Sequence changes in a minibinder against a DUF4219 domain-containing protein from Phytophthora

The target is a DUF4219 domain-containing protein from Phytophthora; the sequence used may be one domain of it.

Target sequence: MMKWNSEKDFDGTNYTAWKTRVRAVMEANDLWDIATLRERPPRSGSRHDEDKFWHRERKAKAFLLETLTDDLVVSVGAKRYAYQVLEYLEQTYEAKTWGKSSGNA

Starting minibinder sequence, the first baseline: SDDEEDDEGDDAEQRLWRKIYRIANQVLDRAAARGITDLEEIDRRLARLAAQNIDPDEYDLDEVLEDLRQLFENEIEEAAQ

A model of the two together, with the target as the first chain:
Amino acid sequence: MMKWNSEKDFDGTNYTAWKTRVRAVMEANDLWDIATLRERPPRSGSRHDEDKFWHRERKAKAFLLETLTDDLVVSVGAKRYAYQVLEYLEQTYEAKTWGKSSGNA
Amino acid sequence: SDDEEDDEGDDAEQRLWRKIYRIANQVLDRAAARGITDLEEIDRRLARLAAQNIDPDEYDLDEVLEDLRQLFENEIEEAAQ
């Protein structure tokens, strides 16, 4: 099982550091290419290869969810694929981290 | 915003599968709303249909994706019977 430090969970405020740590863990476990769609479902008809791919796809998504606070887990709950979870978080939070505190006064 | 953000090396097949997953999720959401419960196996069959029926070099990707959506809907209708 991949290890993750829950004190580093993404809560919407530290996207770059969270993504850097997530990428490192997922690359070490051969899941980053699935999560970024650089590896796609196999075209050949081998049932074994398909089952291995979908097992890894489920692991990739499960790990991403483990790195999120409960509120964010709820927000991505309808996404079925690891890439969709990553895409949502990038679209929602990448820009927010740069401008969040400058307008607070 | 669309072209200038592919520095991570997105290729045509990656962009295509992004759209395929979006369609699959929409179709599977409708299947769940209809009470179909074996969605994990159906998801795998949709992915197989996509892998067997797409050509990432096809010039009219909108047509390919619409044909694929129809194949996915047909698969859901078969599962509902």

Both the structures and the effects on binding described here are computed from models, and none has been tested by experiment.

The first candidate carries two mutations, E to Q at position 13 and E to P at position 40. Predicted affinity for the target after this pair is strongly reduced, and the baseline stays as it was. In the baseline, E13 sits on helix 1, lies against target R40 and forms salt bridges with target R40 and R43. E40, on helix 2, has only slight contact with target R58. In the candidate, neither Q13 nor P40 can be placed with confidence, so there are no new contacts to read. Glutamine has no charge to offer the two arginines, which may account for part of the loss, but the pair does not separate it from the effect of proline.

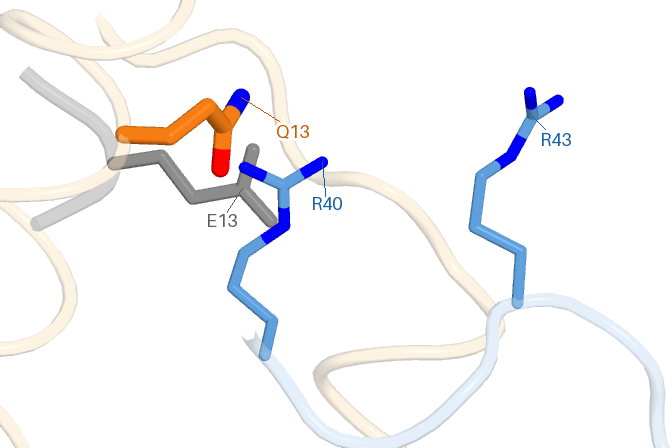
Close-up of E to Q at position 13, with the old side chain in gray, the new one in orange and target residues R40 and R43 in blue. The close-ups each come from a single predicted structure, whose polar contacts are dashed; the description keeps to bonds found in a majority of the models.

The second candidate combines N to Y at position 25 with R to H at position 48. Once both are adopted, the binder is predicted to bind the target far more loosely, and the baseline is kept. N25, on helix 1, uses its side chain to hydrogen-bond to the backbone of target A78 and R80, and also rests against R80 and Q84. R48, on helix 2, forms a salt bridge with target E50 while sitting close to the like charge of target R47. Neither replacement has a trustworthy position in the model. Tyrosine is much bulkier than asparagine and may not fit the same space, though the histidine could equally be involved.

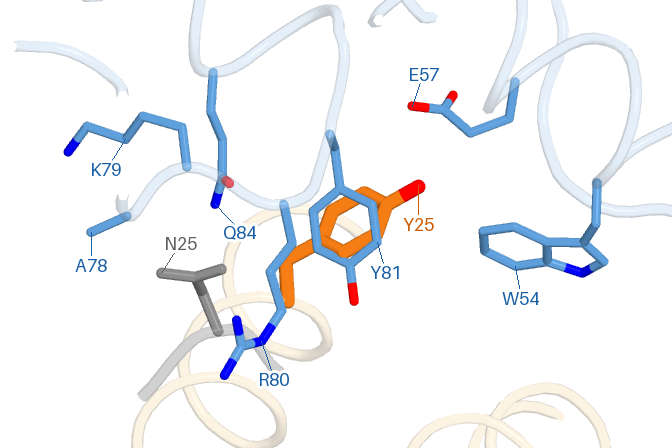
Close-up of N to Y at position 25, with the variant laid onto the earlier design's pose and target residues W54, E57, A78, K79, R80, Y81 and Q84 drawn.

The third candidate places arginine at two positions, L to R at position 28 and E to R at position 40. Under these mutations, predicted binding to the target is much worse, and the baseline does not change. L28, on helix 1, makes contact with target R80 through a hydrophobic side chain; R28 still touches R80 but now brings a like charge to it. On helix 2, E40 has slight contact with target R58, whereas R40 lies against R58, again with like charges close together. Elsewhere, binder R44 moves near target R47, and D43 loses both its hydrogen bond and its contact with target Y81. Repulsion between positive charges is a likely contributor, but the share of each mutation is unknown.

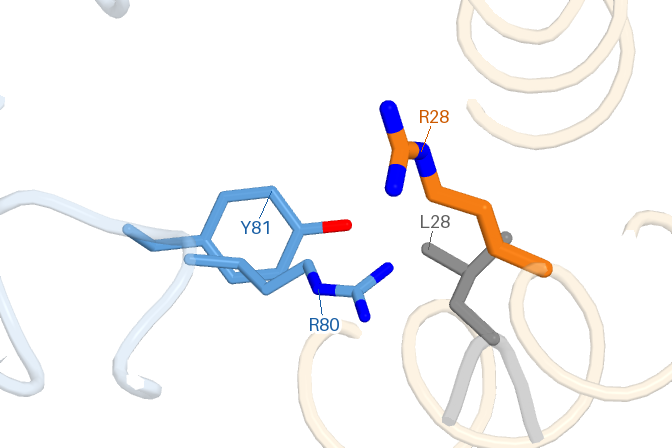
Close-up of L to R at position 28, with target residues R80 and Y81 drawn.

The fourth candidate has a single mutation, D to E at position 10. Predicted affinity for the target after this change is reduced, and the baseline stands. D10 lies in the loop before helix 1 and has minor contact with target R38; E10 has no lasting contact with the target. Binder R44 also comes close to the like charge of target R47. The negative charge is the same in both residues, so charge alone does not explain the loss. The longer side chain may simply sit less well here, but the contacts give little evidence either way.

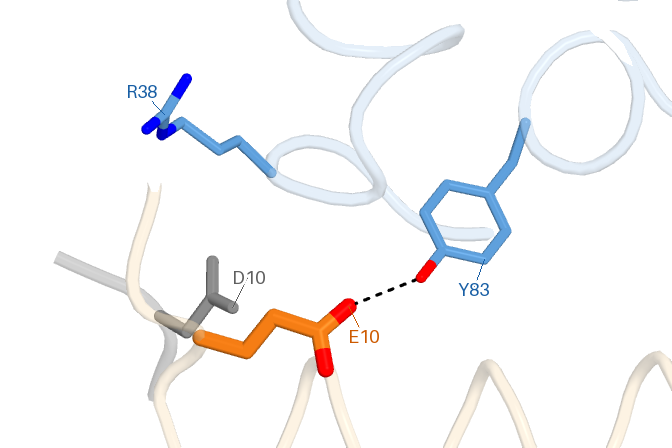
Close-up of D to E at position 10, with target residues R38 and Y83 drawn.

The fifth candidate changes two neighbors on helix 1, A to V at position 24 and N to S at position 25. Once both are adopted, the binder is predicted to bind the target more tightly, and this candidate becomes the new baseline. A24 rests against target Y81, while V24 only grazes it. N25 gives up its hydrogen bonds to the backbone of target A78 and R80 and its contact with R80; S25 instead hydrogen-bonds to target Q84. On paper this is a loss of contacts, so the listed interactions do not explain the gain. Nor can the gain be assigned to one of the two mutations.

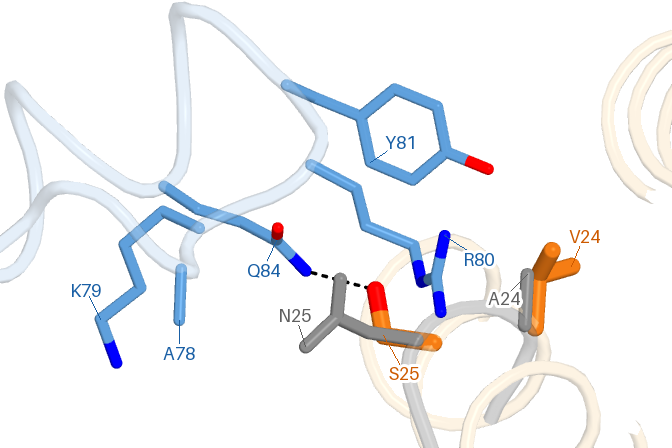
Close-up of N to S at position 25 and A to V at position 24, with target residues A78, K79, R80, Y81 and Q84 drawn.

The sixth candidate carries A to D at position 51. Under this mutation, predicted binding to the target is much worse, and the baseline is retained. A51 is on helix 2, where it sits against target R43 and its backbone hydrogen-bonds to that residue. D51 has no reliable placement. An acid beside an arginine might be expected to help, so charge does not account for the result; aspartate is larger than alanine, and lack of room is one possible reason.

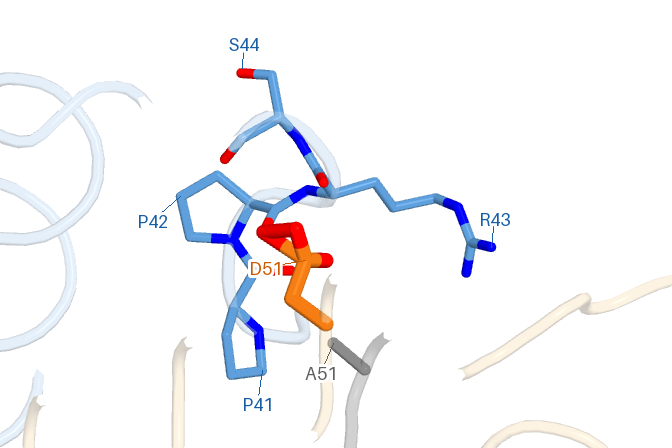
Close-up of A to D at position 51, with target residues P41, P42, R43 and S44 drawn.

The seventh candidate pairs Q to E at position 14 with E to K at position 40. Predicted affinity for the target after these mutations is strongly reduced, and the baseline remains in place. The side chain of Q14, on helix 1, hydrogen-bonds to the backbone of target T36 and lies along target L37; E14 keeps only light contact with T36, L37 and R40. On helix 2, E40 forms a salt bridge with target R58 in the current baseline, and K40 has no stable contact at all. Lysine cannot pair with an arginine of the same charge, which may explain some of the loss, but the effect of E14 is not isolated.

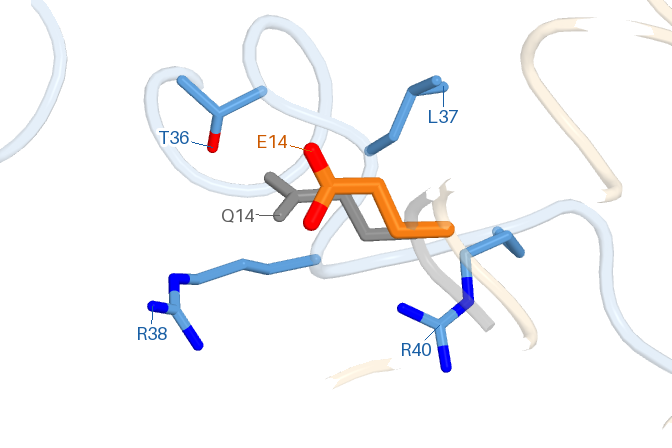
Close-up of Q to E at position 14, with target residues T36, L37, R38 and R40 drawn.

The eighth candidate combines D to Q at position 43 with N to H at position 74. Once both are adopted, the binder is predicted to bind the target more tightly, and the baseline moves to this candidate. D43, on helix 2, hydrogen-bonds to target Y81 and touches it, while Q43 has no steady contact with the target. N74, on helix 3, makes no lasting contact, but H74 lies against target W54. The pose shifts as well. Y21 now reaches target Y83, D67 forms a salt bridge with target R43, and L71 meets W54. In exchange, the salt bridges from E13 to R40 and from E40 to R58 disappear, as does the contact between R44 and W54. An aromatic histidine suits a tryptophan surface, which may favor the new pose, although the two mutations are not separated.

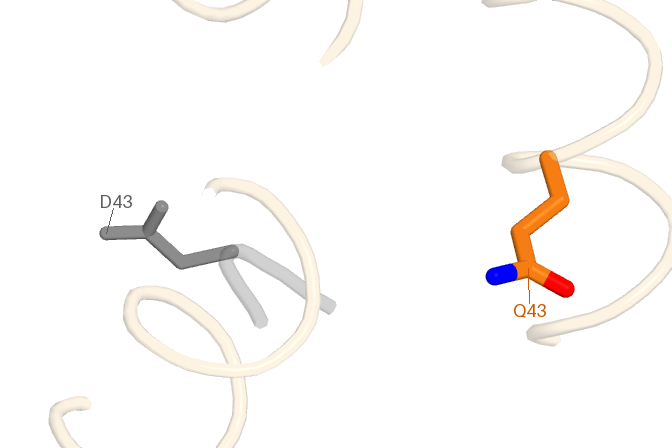
Close-up of D to Q at position 43, with the old binder laid onto the new pose and no target residue close enough to be drawn.

The ninth candidate changes E to L at position 63. Under this mutation, predicted binding to the target is worse, and the baseline is unchanged. E63, on helix 3, touches target R43 lightly; L63 does not hold any contact. The pose shifts so that E13 regains its salt bridge with target R40, Y21 moves onto W54 and V24 onto Y81. However, Y21 leaves Y83, D67 loses its salt bridge with R43, and L71 leaves W54. Leucine removes a negative charge from the neighborhood of R43, a plausible reason for the weaker result.

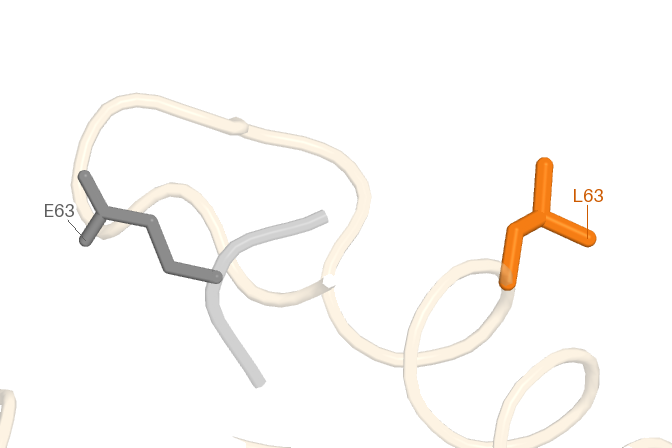
Close-up of E to L at position 63, with the old binder laid onto the new pose and no target residue close enough to be drawn.

The tenth candidate carries W to H at position 17 and S to L at position 25, both on helix 1. Predicted affinity for the target after this pair is strongly reduced, and the baseline is kept. W17 covers target L37, R40 and P41, and S25 hydrogen-bonds to target Q84. Neither H17 nor L25 is confidently positioned. Histidine is smaller and more polar than tryptophan and may cover the hydrophobic L37 and P41 less well, but leucine, which cannot replace the serine's hydrogen bond, may be just as important.

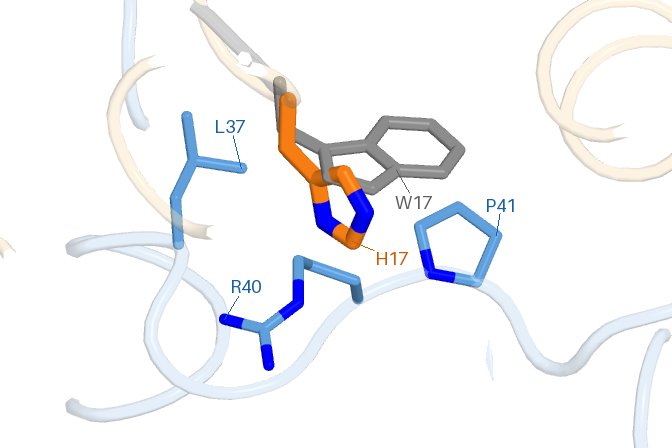
Close-up of W to H at position 17, with the variant laid onto the earlier design's pose and target residues L37, R40 and P41 drawn.

The eleventh candidate combines S to R at position 25 with E to D at position 75. Once both are adopted, the binder is predicted to bind the target far more loosely, and the baseline stands. S25 hydrogen-bonds to target Q84 from helix 1. E75, on helix 3, forms a salt bridge with target R80 and both hydrogen-bonds to and rests against target Y81. The model gives no dependable position for either new residue. Arginine would add positive charge in a region that already contains R80, a possible cause, but this pair alone cannot exclude the shorter aspartate.

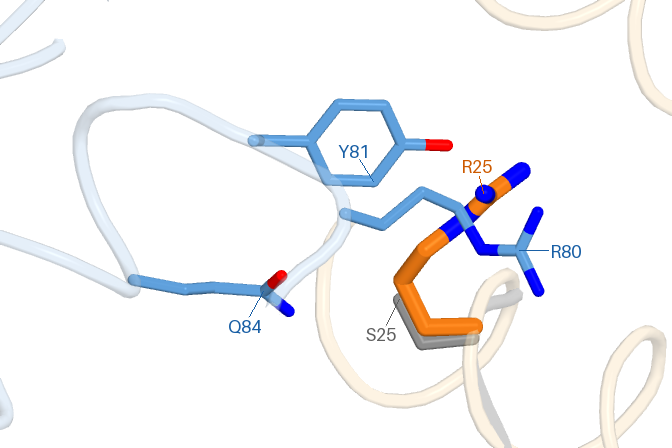
Close-up of S to R at position 25, with the variant laid onto the earlier design's pose and target residues R80, Y81 and Q84 drawn.

The twelfth candidate trims two large side chains on helix 1, with W to F at position 17 and Y to V at position 21. Under these mutations, predicted binding to the target is about the same, and the baseline does not move. F17 keeps the contacts of W17 with target L37 and R40 but loses P41. V21 keeps those of Y21 with L37 and Y81 but loses Y83. With a shift in pose, Q14 hydrogen-bonds to the backbone of L37, S25 touches Y81, and the backbone of L28 hydrogen-bonds to R80. Against this, E13 leaves R40, Q14 no longer lies against L37, and L71 leaves W54. Gains and losses appear together, but the contacts do not show why they should balance.

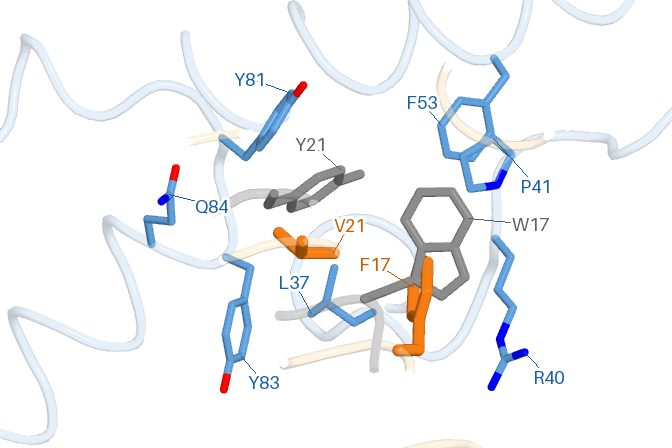
Close-up of Y to V at position 21 and W to F at position 17, with target residues L37, R40, P41, F53, Y81, Y83 and Q84 drawn.

The thirteenth candidate has Q to T at position 70. Predicted affinity for the target after this change is reduced, and the baseline stays. Q70, on helix 3, lies against target R43, whereas T70 makes no steady contact. In the shifted pose, E13 forms a salt bridge with target R40, Y21 touches W54 and V24 touches Y81, but W17 leaves L37, Y21 leaves Y83, and the salt bridge from R22 to target E87 is lost. Threonine is shorter than glutamine and may not reach R43.

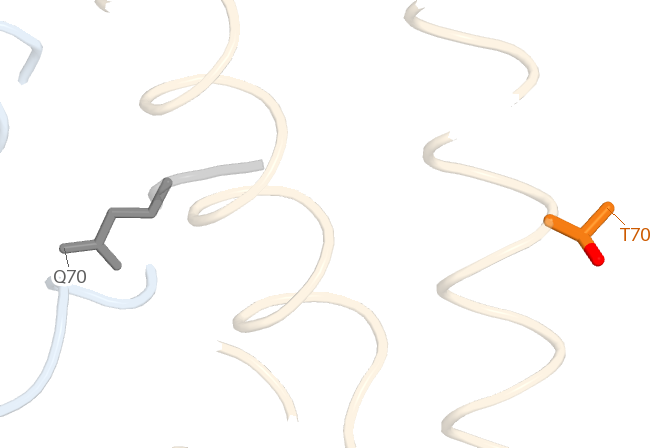
Close-up of Q to T at position 70, with the old binder laid onto the new pose and no target residue close enough to be drawn.

The fourteenth candidate returns to position 25 with a single mutation, S to D. Once it is adopted, the binder is predicted to bind the target far more loosely, and the baseline is retained. Locally the change looks favorable: D25 keeps the hydrogen bond to target Q84 and adds a salt bridge with target R80. The pose shifts, however. R18 gains contact with L37, while W17 loses it and R22 loses its salt bridge with E87. These distant losses may contribute, but the contacts at position 25 itself do not explain so large a drop.

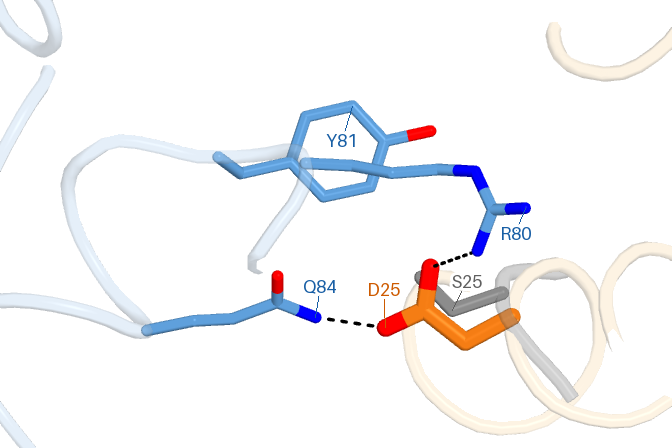
Close-up of S to D at position 25, with target residues R80, Y81 and Q84 drawn.

The fifteenth candidate tests S to R at position 25 without any accompanying mutation. Under it, predicted binding to the target is much worse, and the baseline is unchanged. R25 loses the serine's hydrogen bond to target Q84 and sits close to the like charge of R80. R18 gains contact with L37 but gives up Y83, E13 leaves R40, and W17 leaves L37. Charge repulsion is a reasonable explanation. The result also shows that arginine here is predicted to be harmful even when E75 is intact.

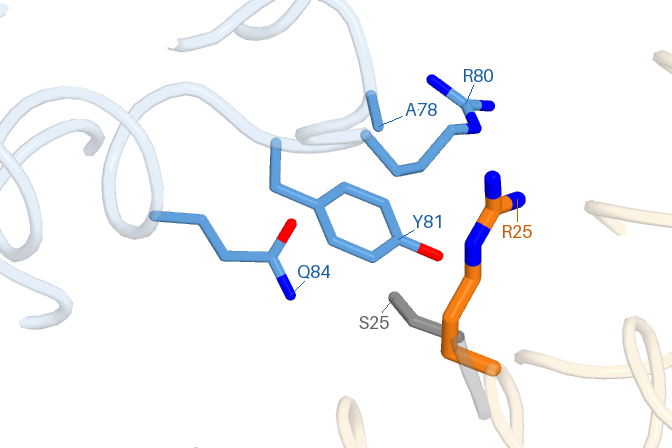
Close-up of S to R at position 25, with target residues A78, R80, Y81 and Q84 drawn.

The sixteenth candidate pairs L to D at position 28 with Q to I at position 70. Predicted affinity for the target after these mutations is strongly reduced, and the baseline remains. D28 replaces the leucine's contact with target R80 by a salt bridge to it, but neighboring D29 loses its own salt bridge with R80. On helix 3, I70 fails to hold the contact of Q70 with R43. In the new pose, E13 pairs with R40 and V24 touches Y81, while D67 loses its salt bridge with R43, L71 leaves W54, and R44 approaches the like charge of R47. The acid at 28 may therefore exchange one charge pair for another rather than add one, though its effect is not separated from that of I70.

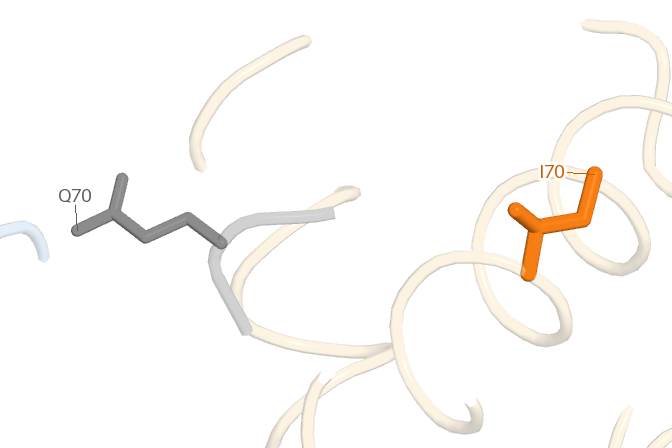
Close-up of Q to I at position 70, with the old binder laid onto the new pose and no target residue close enough to be drawn.

The seventeenth candidate carries Y to H at position 21 and H to R at position 74. Once both are adopted, the binder is predicted to bind the target more loosely, and the baseline is kept. H21 still touches target L37, Y81 and Y83, as Y21 does. R74 stays against target W54 but comes close to R58, which has the same charge. The shifted pose gives D10 a salt bridge with R38 and brings W17 onto W54. Q14 now hydrogen-bonds to the backbone of R38 instead of T36 and leaves L37, while E13 leaves R40. Repulsion between R74 and R58 may contribute, but the histidine at 21 cannot be ruled out.

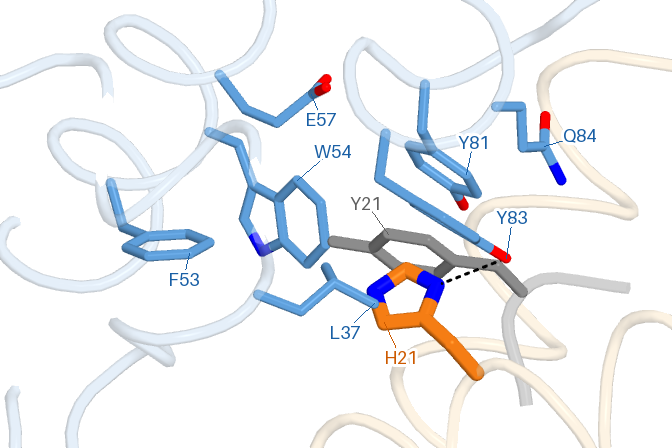
Close-up of Y to H at position 21, with target residues L37, F53, W54, E57, Y81, Y83 and Q84 drawn.

The eighteenth candidate joins W to F at position 17 with Y to L at position 21. Under these mutations, predicted binding to the target is much worse, and the baseline stands. F17 retains contact with target L37, R40 and P41. L21 touches L37 and Y81, with its backbone hydrogen-bonded to Q84, but misses Y83. E13 gains a salt bridge with R40, and R18 gains contact with L37. On helix 3, L71 moves to P41 and leaves W54 and Y81, and H74 also leaves W54. The retreat of helix 3 from W54 may underlie the drop. With F17 present, valine at 21 is predicted to be tolerated and leucine is not, so hydrophobic character alone does not settle this position.

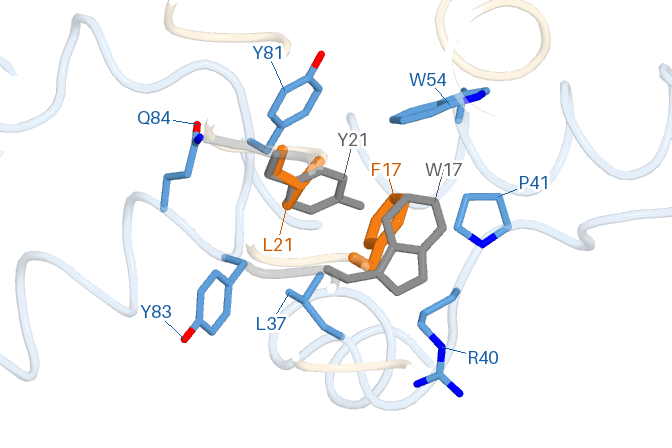
Close-up of Y to L at position 21 and W to F at position 17, with target residues L37, R40, P41, W54, Y81, Y83 and Q84 drawn.

The nineteenth candidate changes N to V at position 53. Predicted affinity for the target after this mutation is improved, and it becomes the new baseline. Position 53 is on helix 2, and neither N53 nor V53 has steady contact with the target. The interface therefore does not explain the gain. Valine is more hydrophobic than asparagine and may suit the binder's own fold better, but the contacts cannot confirm this.

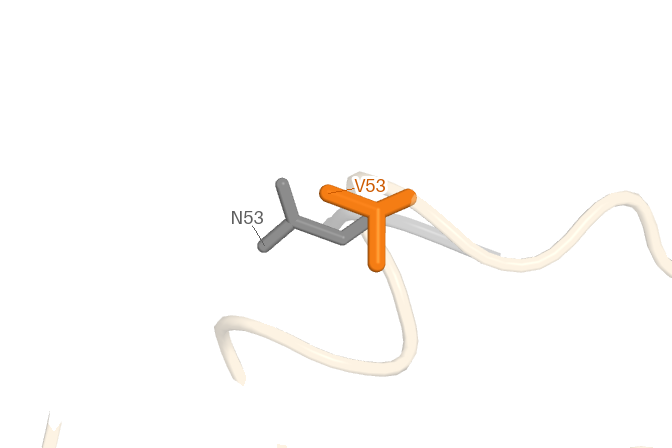
Close-up of N to V at position 53, with no target residue close enough to be drawn.

This last baseline is the best design overall, and its predicted binding is far better than that of the starting design. It differs by V24, S25, Q43, V53 and H74.

Final design sequence: SDDEEDDEGDDAEQRLWRKIYRIVSQVLDRAAARGITDLEEIQRRLARLAAQVIDPDEYDLDEVLEDLRQLFEHEIEEAAQ

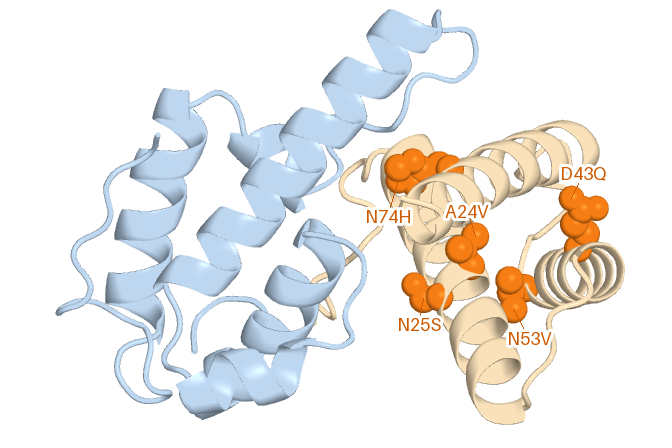
The whole final complex, with the target in pale blue, the binder in pale orange and the side chains that differ from the start as orange spheres.

In the final model, the target is held mainly by helices 1 and 3 of the binder. The target surface is rich in arginine, and the predictions favor acids placed to meet it: D11 at R40, E13 at R43, D29 and E75 at R80, D67 at R43, E77 at R47 and E78 at R58. Added positive charge is best avoided. Arginine at 25 is predicted to be strongly harmful by itself, and arginine at 28, 40 or 74 appears only in weaker candidates, always beside a second mutation. Yet an acid near an arginine is no guarantee, since aspartate at 25 or 51 is also predicted to cost much affinity.

The hydrophobic and aromatic part of the site, formed by L37, P41, W54, Y81 and Y83, is met by W17, Y21, L71 and H74. Large hydrophobic or aromatic side chains are the safest reading at 17 and 21, although phenylalanine with valine is predicted to match the baseline, and the evidence there comes only from paired mutations. At 25, the predictions favor small, uncharged serine; at 28, leucine is the better-supported choice, with doubt because both alternatives came in pairs. Q70 suits its place near R43, where threonine alone is predicted to be worse. D10, A51 and E63 are also best left alone. Finally, V53 is a reminder that a mutation away from the interface can be predicted to help, even when the contacts do not say why.